Target, UPF0235 protein HN424_03035 from the Parcubacteria group (possibly one domain of it): MKKVIVAVVPKSTQQKVEWISSSEAKVWVHAAPEKGKANAEVCELLAKELGLKKRQVNISAGESSKKKIVAISPPFEGGD

Starting binder, an antibody Fv: VH: EVQLVQSGAEVKEPGSSVKVSCKASGGSFRSLAISWVRQAPGQGLEWMGVINPKDGTTNYAQKFQGRVTITADESTTTVYMELSSLRSDDTALYYCARFYANSEGEGAALSFLHPWGQGTLVTVSS VL: AIRMTQSPSSLSASVGDRVTITCRASQSIGLHLNWYQQKPGKAPKVLIYGADWLYSGVPSRFSGSGSGTDFTLTISRLQPEDFATYYCQQFYGWRFSFGGGTKVEIK

Predicted structure:
Amino acid sequence: MKKVIVAVVPKSTQQKVEWISSSEAKVWVHAAPEKGKANAEVCELLAKELGLKKRQVNISAGESSKKKIVAISPPFEGGD
Amino acid sequence: EVQLVQSGAEVKEPGSSVKVSCKASGGSFRSLAISWVRQAPGQGLEWMGVINPKDGTTNYAQKFQGRVTITADESTTTVYMELSSLRSDDTALYYCARFYANSEGEGAALSFLHPWGQGTLVTVSS
Amino acid sequence: AIRMTQSPSSLSASVGDRVTITCRASQSIGLHLNWYQQKPGKAPKVLIYGADWLYSGVPSRFSGSGSGTDFTLTISRLQPEDFATYYCQQFYGWRFSFGGGTKVEIK
């Protein structure tokens, strides 16, 4: 399990992941800041960027904050 | 568990071609992207190219463009690398290696070469 | 093509030393950077993938860091079995290249 600090930019005209380090990213999403929609899009973009399934990328803290902690399951273990 | 077994060592004349095989077992062949990497004696690793077996798409290193051809045969679960117009500086140990490619588009960041074949020594004599 | 500049090309170190190896990419590759260890007569083995993910069974004294263009492999307490050659590998856009390698030798 790895944790990544994610700063979210909602209501963006683009979808983008920018890595500040291997454990910190800035993520632009189309969705409005409503908790469920922006959070789902963040996890989807990170999963695509890393080559993981959606279930391997989850918000672990800061669900209603623009700065979140995202938990990432390893690509080659039983979470597959 | 995926395993890769390569064909045996070869001695070739300058100007000829070599075709090295890499037989895959223990996984779905269509999910295996196979890369070829060579290593001249005492030298570093040099990437040659990769094939995506889903659609047969290949990418070759610029240095080998026009001389290398990578193909796949699903019926035998074997990938081949053919290098033409051989010269003495093509003497090297040739590896195949699986590249994990689970993303659509530009390739997923959590990907790597594993496993590797045992290597095939190709010697180009004068 | 994306060029990888790996440094140093060789180093001498003693058991217990902290060793740092760097790779610089000619353009941003995000996290698309792996580290491999190779011992004489053997195929390379993956140590770290996606810049800082430790492959299964690799000792925790190995660590990776970086993103974009600058990447580092660190061995925190060098062991006798760590004397080997280390390579970085970028794989951005399905076009791969390796760094020139770093030979870690006993002092």

The site comprised a helix end (K48 to L50) and the following G51 and L52, strand residues including K2, W19, S21 and I72, the loop residue S22, and the tail from S73 to D80. Heavy CDR-H3 initially lay across E49 to L52, P75 and F76, while the light chain met K2, W19, S21, S22 and I72 to F76.

All structures were modeled, and all binding outcomes are predictions drawn from them rather than measurements. Numbering is sequential along each chain. Binder residues are marked heavy or light; unmarked residues belong to the target.

## Trial 1

The edits were Y to R at heavy position 100, Y to N at light position 49 and D to S at light position 52. Together they were predicted to be strongly destabilizing for binding.

Heavy Y100 had rested against F76, and light Y49 against P75 and F76. Light D52 had formed a salt bridge with K2 and a hydrogen bond with S22. The variant could not be placed reliably on the target. Losing aromatic surface and a charge pair may both have mattered, but the effects were inseparable.

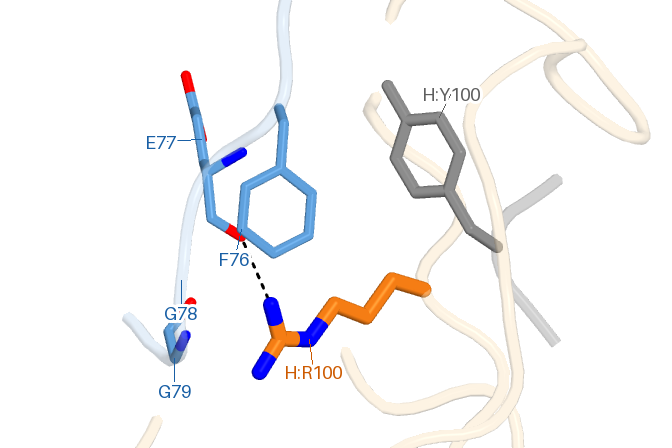
Y to R at heavy position 100 near F76 and E77, with the old side chain gray, the new one orange and target residues blue. Throughout, dashed lines are the polar contacts of just the one model drawn; only those that persist from model to model count as bonds in the text.

## Trial 2

In the model, A to W at heavy position 108, L to F at heavy position 110 and W to E at light position 53 left the binder far worse at binding.

Heavy A108 had only grazed E49 to G51, whereas heavy L110 had nestled among L50, L52 and P75. Light W53 had covered K2, I72, P74 and P75. No dependable binding arrangement emerged. Larger rings may have crowded the helix end, and glutamate would be a poor match for the largely nonpolar patch under the tryptophan.

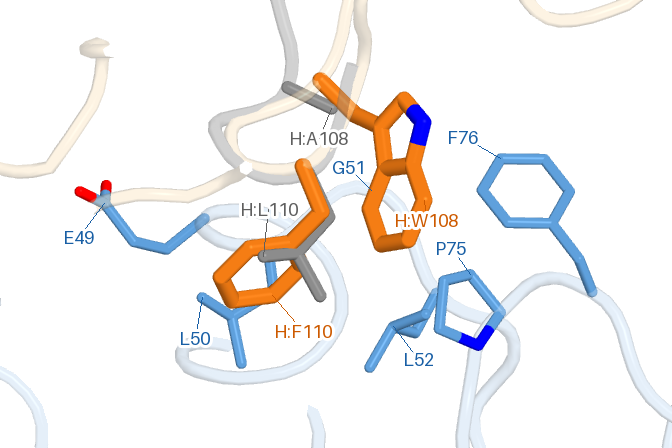
A to W at heavy position 108 and L to F at heavy position 110, overlaid on the earlier pose near E49 to L52, P75 and F76.

## Trial 3

With F to I at heavy position 112, the binder was predicted to outperform the starting design.

Isoleucine kept the phenylalanine's contact with F76, so an aromatic ring was not required for it. Heavy N102 also reached P75, and heavy S103 gained a backbone hydrogen bond with G51. The smaller hydrophobic side chain may have let CDR-H3 settle more closely. The edit was carried forward.

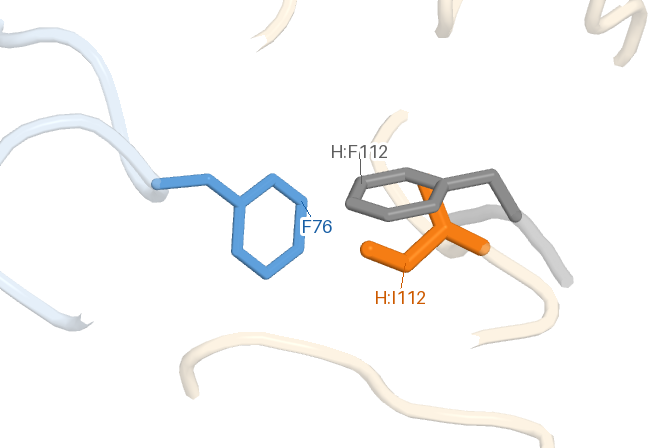
F to I at heavy position 112, beside F76.

## Trial 4

Carrying I to N at heavy position 112 and S to D at light position 56, the modeled complex appeared far less stable than the best design so far.

Heavy I112 had leaned on F76, which light S56 had only brushed. The variant's placement was uncertain. Asparagine offers little to a phenyl ring, and aspartate might have been repelled by nearby E77; either could explain the result.

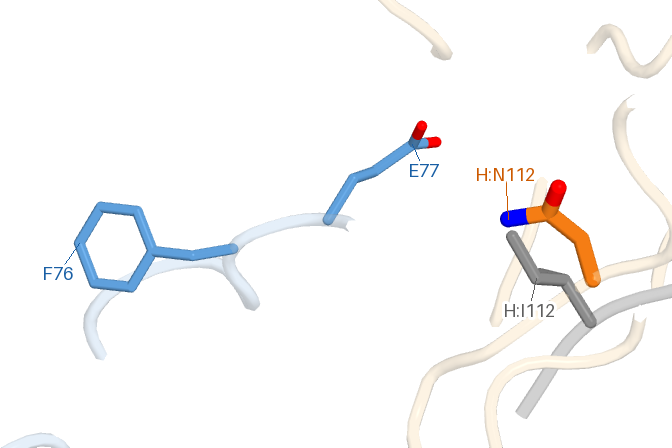
I to N at heavy position 112, near F76 and E77.

## Trial 5

This variant combined I to W at heavy position 112 with A to T at light position 51. The pair was predicted to stabilize binding.

Heavy W112 lay against P75 and E77 instead of F76, while light T51 made a faint new contact with S22. Heavy Y100 exchanged its packing against F76 for a hydrogen bond to that residue's backbone, and light Y49 gained one to E77. Heavy N102 bonded to the G51 backbone but lost Q56 and P75. A better grip on the tail was a plausible explanation, though neither edit was isolated. Both were kept.

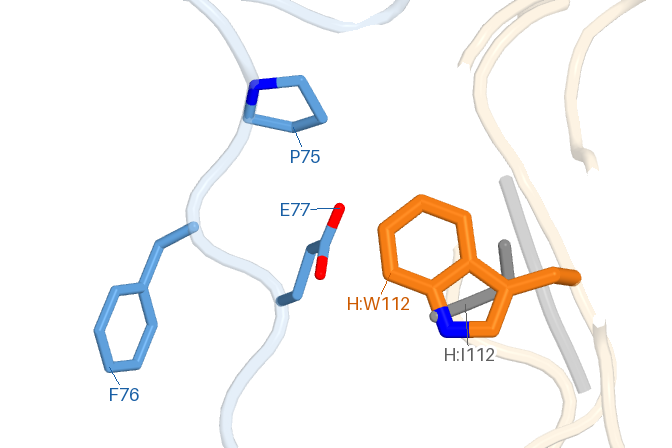
I to W at heavy position 112, alongside P75, F76 and E77.

## Trial 6

G to R at light position 30 appeared, in the model, to make the binder better at binding the target.

The glycine had made no lasting contact. Arginine formed a salt bridge with E49 and a hydrogen bond to the V17 backbone. Its long, positive side chain suited an acidic partner beyond glycine's reach, probably adding an anchor without displacing another. It was retained.

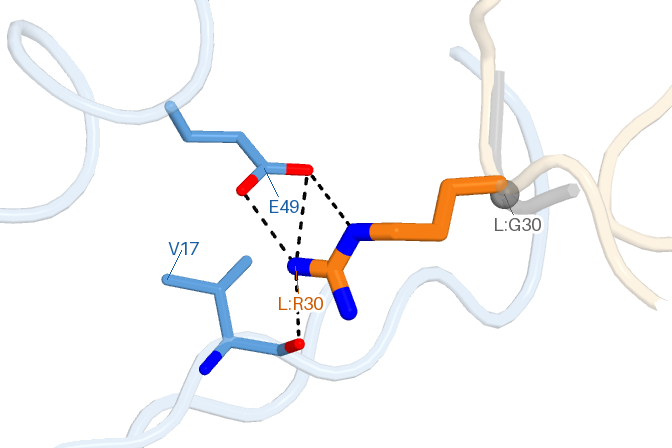
G to R at light position 30, with V17 and E49.

## Trial 7

When F to A at heavy position 99 was assessed, predicted binding fell far below that of the best design so far.

Neither residue touched the target consistently. Nevertheless, heavy A109 lost its backbone hydrogen bond with E49, heavy L110 lost its packing against L50, and light W53 left S73. Added contact between light R30 and E49 did not compensate. The phenylalanine probably supported the shape of CDR-H3 from within the antibody.

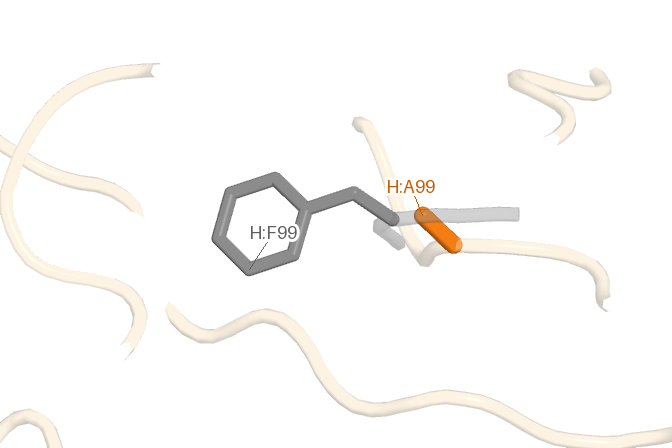
F to A at heavy position 99, with no target residue close enough to draw.

## Trial 8

With N to L at heavy position 102, the predicted complex was much less stable than the best design so far.

Asparagine had sat against G51, whereas leucine touched P75. That exchange alone did not explain so large a loss. The amide may have suited the exposed backbone around G51 or helped shape the loop, through hydrogen bonds that a leucine side chain cannot form.

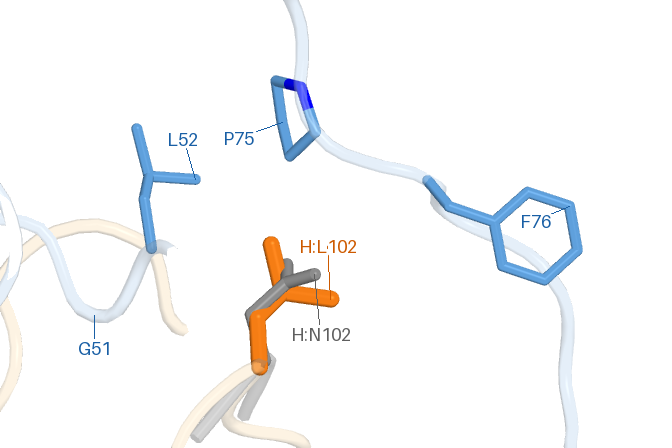
N to L at heavy position 102, near G51, L52, P75 and F76.

## Trial 9

The edits were G to M at heavy position 27, S to Y at heavy position 103 and L to I at light position 31. The predicted effect on binding was stabilizing.

Heavy M27 reached D80, and heavy Y103 lay over G51 and L52; neither predecessor had held a steady contact. Light I31 kept the leucine's contact with W19 but gave up S22, while light S67 gained packing and a backbone-directed hydrogen bond at W19. Broader coverage may have helped, but no single edit could be credited. All were carried forward.

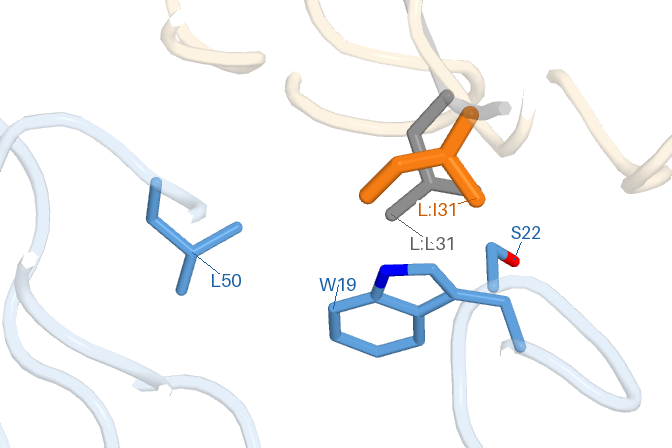
L to I at light position 31, near W19, S22 and L50.

## Trial 10

In the model, N to R at heavy position 102, L to Y at heavy position 110 and Y to F at light position 55 made binding much worse.

Heavy N102 had by then only skimmed the target, heavy L110 had occupied the L50, L52 and P75 patch, and light Y55 had touched E77. The variant found no reliable orientation. As in trial 2, a ring may have been too bulky at heavy position 110, although arginine near K53 or the lost hydroxyl could also have contributed.

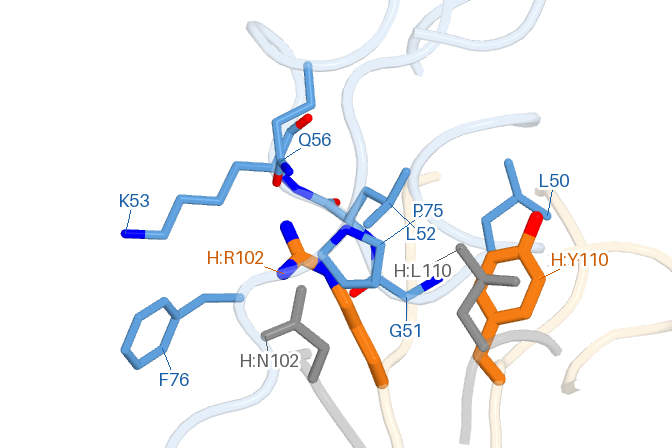
L to Y at heavy position 110 and N to R at heavy position 102, overlaid on the earlier pose near L50 to K53, Q56, P75 and F76.

## Trial 11

With D to F at light position 52, the binder was predicted to underperform the best design so far by a wide margin.

The K2 salt bridge and S22 hydrogen bond disappeared, and phenylalanine lay against W19, S21 and S22 in a shifted pose. Light W53 moved from I72 toward W19 and L50, light Y49 lost P75, and light T51 lost S22. New nonpolar contact apparently could not replace polar bonds that had helped position the light chain.

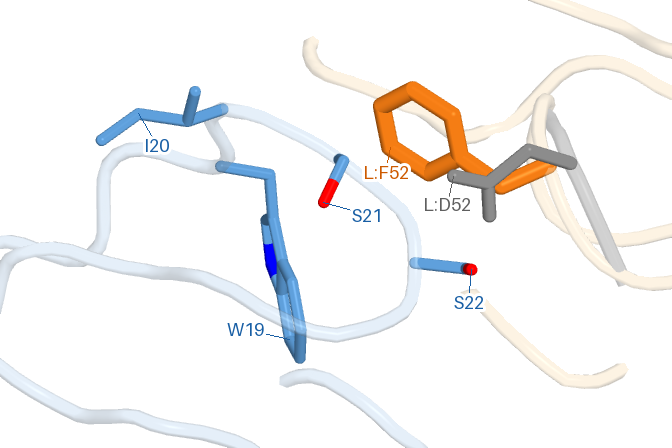
D to F at light position 52 near W19 to S22, with the old binder overlaid on the new pose.

## Trial 12

Carrying I to V at light position 31, the modeled complex appeared about as stable as the best design so far.

Both side chains touched W19. Valine is also branched and nonpolar, and isoleucine's extra carbon evidently added little against the indole ring. Isoleucine stayed in place.

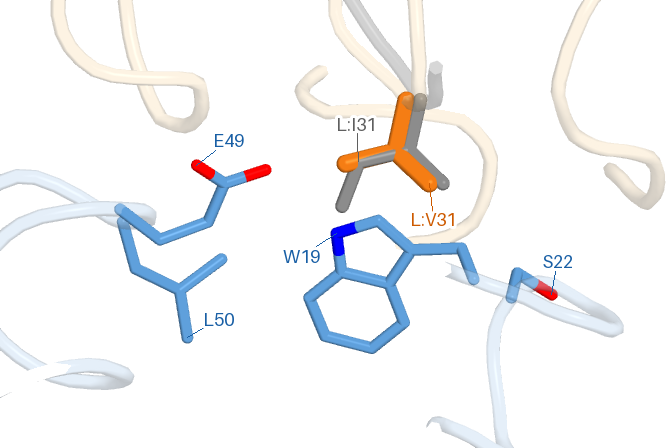
I to V at light position 31, near W19, S22, E49 and L50.

## Trial 13

This variant carried S to N at heavy position 31, N to L at heavy position 102 and D to S at light position 52. The combination was predicted to destabilize binding severely.

Heavy S31 had only grazed D80, and the variant's contacts could not be assigned with confidence. The leucine had already been unfavorable alone, and serine lacks the charge to pair with K2. The effect of heavy N31 remained unknown.

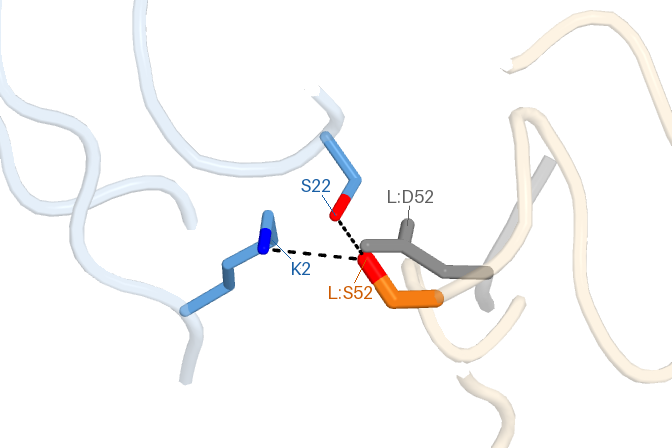
D to S at light position 52, with K2 and S22.

## Trial 14

Y to I at heavy position 103 left modeled binding no better or worse.

Isoleucine did not maintain the tyrosine's contacts with G51 and L52, and light S67 lost its hydrogen bond to W19. Meanwhile, heavy S31 bonded to D80 and light R30 touched W19. Either these changes balanced or the tyrosine contributed little. The edit was not adopted.

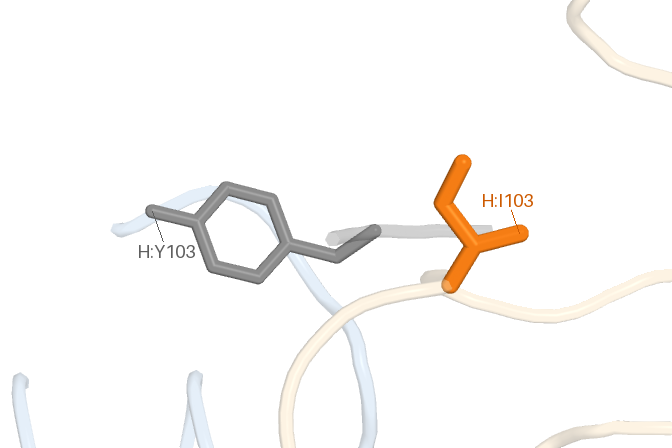
Y to I at heavy position 103, with the old binder overlaid on the new pose and no target residue close enough to draw.

## Trial 15

When W to A at heavy position 112 was assessed, the binder was predicted to perform far worse than the best design so far.

Alanine lost the contacts with P75 and E77 and merely brushed F76. The hydrogen bonds from heavy Y100 to F76 and from light Y49 to E77 vanished, with both tyrosines resting against F76 instead. This largely reversed the rearrangement of trial 5, suggesting that the tryptophan held the tail in position for its neighbors.

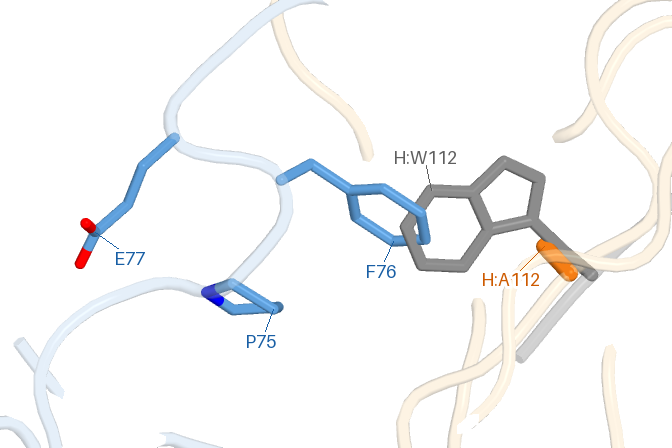
W to A at heavy position 112, near P75, F76 and E77.

## Trial 16

With D to H at light position 52, the modeled complex appeared far less stable than the best design so far.

No trustworthy placement was obtained. Histidine can form hydrogen bonds, but it is larger than aspartate and lacks its negative charge. Polarity alone therefore seemed insufficient opposite K2 and S22.

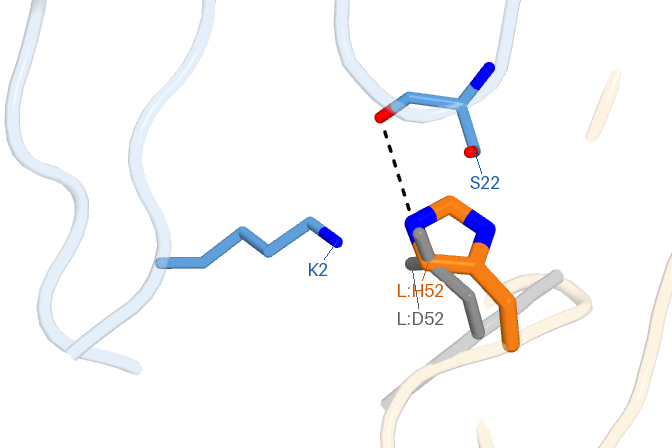
D to H at light position 52, with K2 and S22.

## Trial 17

The edits were M to R at heavy position 27, N to A at heavy position 102 and D to G at light position 52. Their predicted effect was strongly destabilizing.

Heavy R27 touched D80, as methionine had, without forming a salt bridge. Heavy A102 made no steady contact, and light G52 only grazed K2 and S22. The pose shifted, separating heavy A109 from E49 and L50 and breaking the bond between light Y49 and E77. Losing the aspartate was a likely contributor, though it was not isolated here.

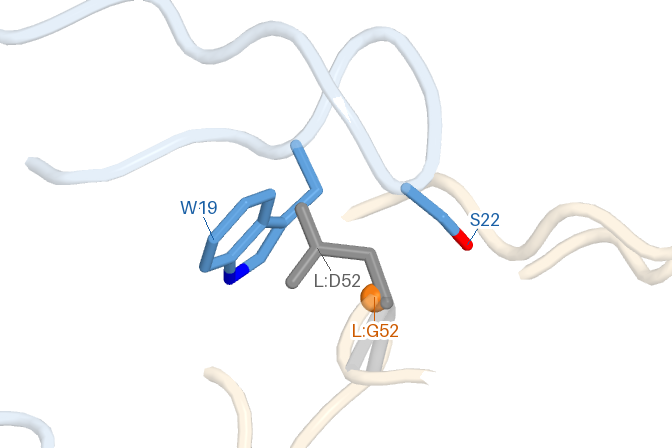
D to G at light position 52 near W19 and S22, with the old binder overlaid on the new pose.

## Final design

The best design overall came from trial 9: VH: EVQLVQSGAEVKEPGSSVKVSCKASGMSFRSLAISWVRQAPGQGLEWMGVINPKDGTTNYAQKFQGRVTITADESTTTVYMELSSLRSDDTALYYCARFYANYEGEGAALSWLHPWGQGTLVTVSS VL: AIRMTQSPSSLSASVGDRVTITCRASQSIRIHLNWYQQKPGKAPKVLIYGTDWLYSGVPSRFSGSGSGTDFTLTISRLQPEDFATYYCQQFYGWRFSFGGGTKVEIK

It differed from the start by heavy M27, Y103 and W112 and light R30, I31 and T51. Its interface was modeled with confidence, and its predicted binding was far better than the starting design's.

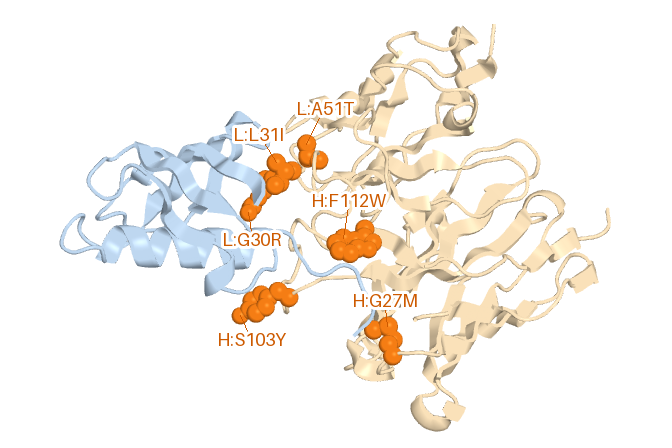
The whole final complex, with the target pale blue, the binder pale orange and side chains differing from the start as orange spheres.

## What the predictions favored

The predictions favored complementary charges on the light chain, with aspartate at position 52 facing K2 and S22, and arginine at position 30 facing E49. Along the tail they favored a substantial hydrophobic side chain at heavy position 112, tryptophan in the best design, with heavy Y100 and light Y49 supplying hydrogen bonds.

Heavy A109 and L110 held the helix end through their backbones, while heavy L110 and light W53 covered the nonpolar surface around P75. Their side chains were best left alone, although the edits to heavy L110 and light W53 came only in combinations. Light position 31 accepted isoleucine or valine against W19, and heavy position 103 accepted tyrosine or isoleucine.

The changes to avoid were removing the charge at light position 52, shrinking heavy position 112 to alanine and, less certainly, placing a ring at heavy position 110. The predictions also favored keeping heavy F99 and N102, which had little or no direct contact with the target but may have shaped the loop that gripped it.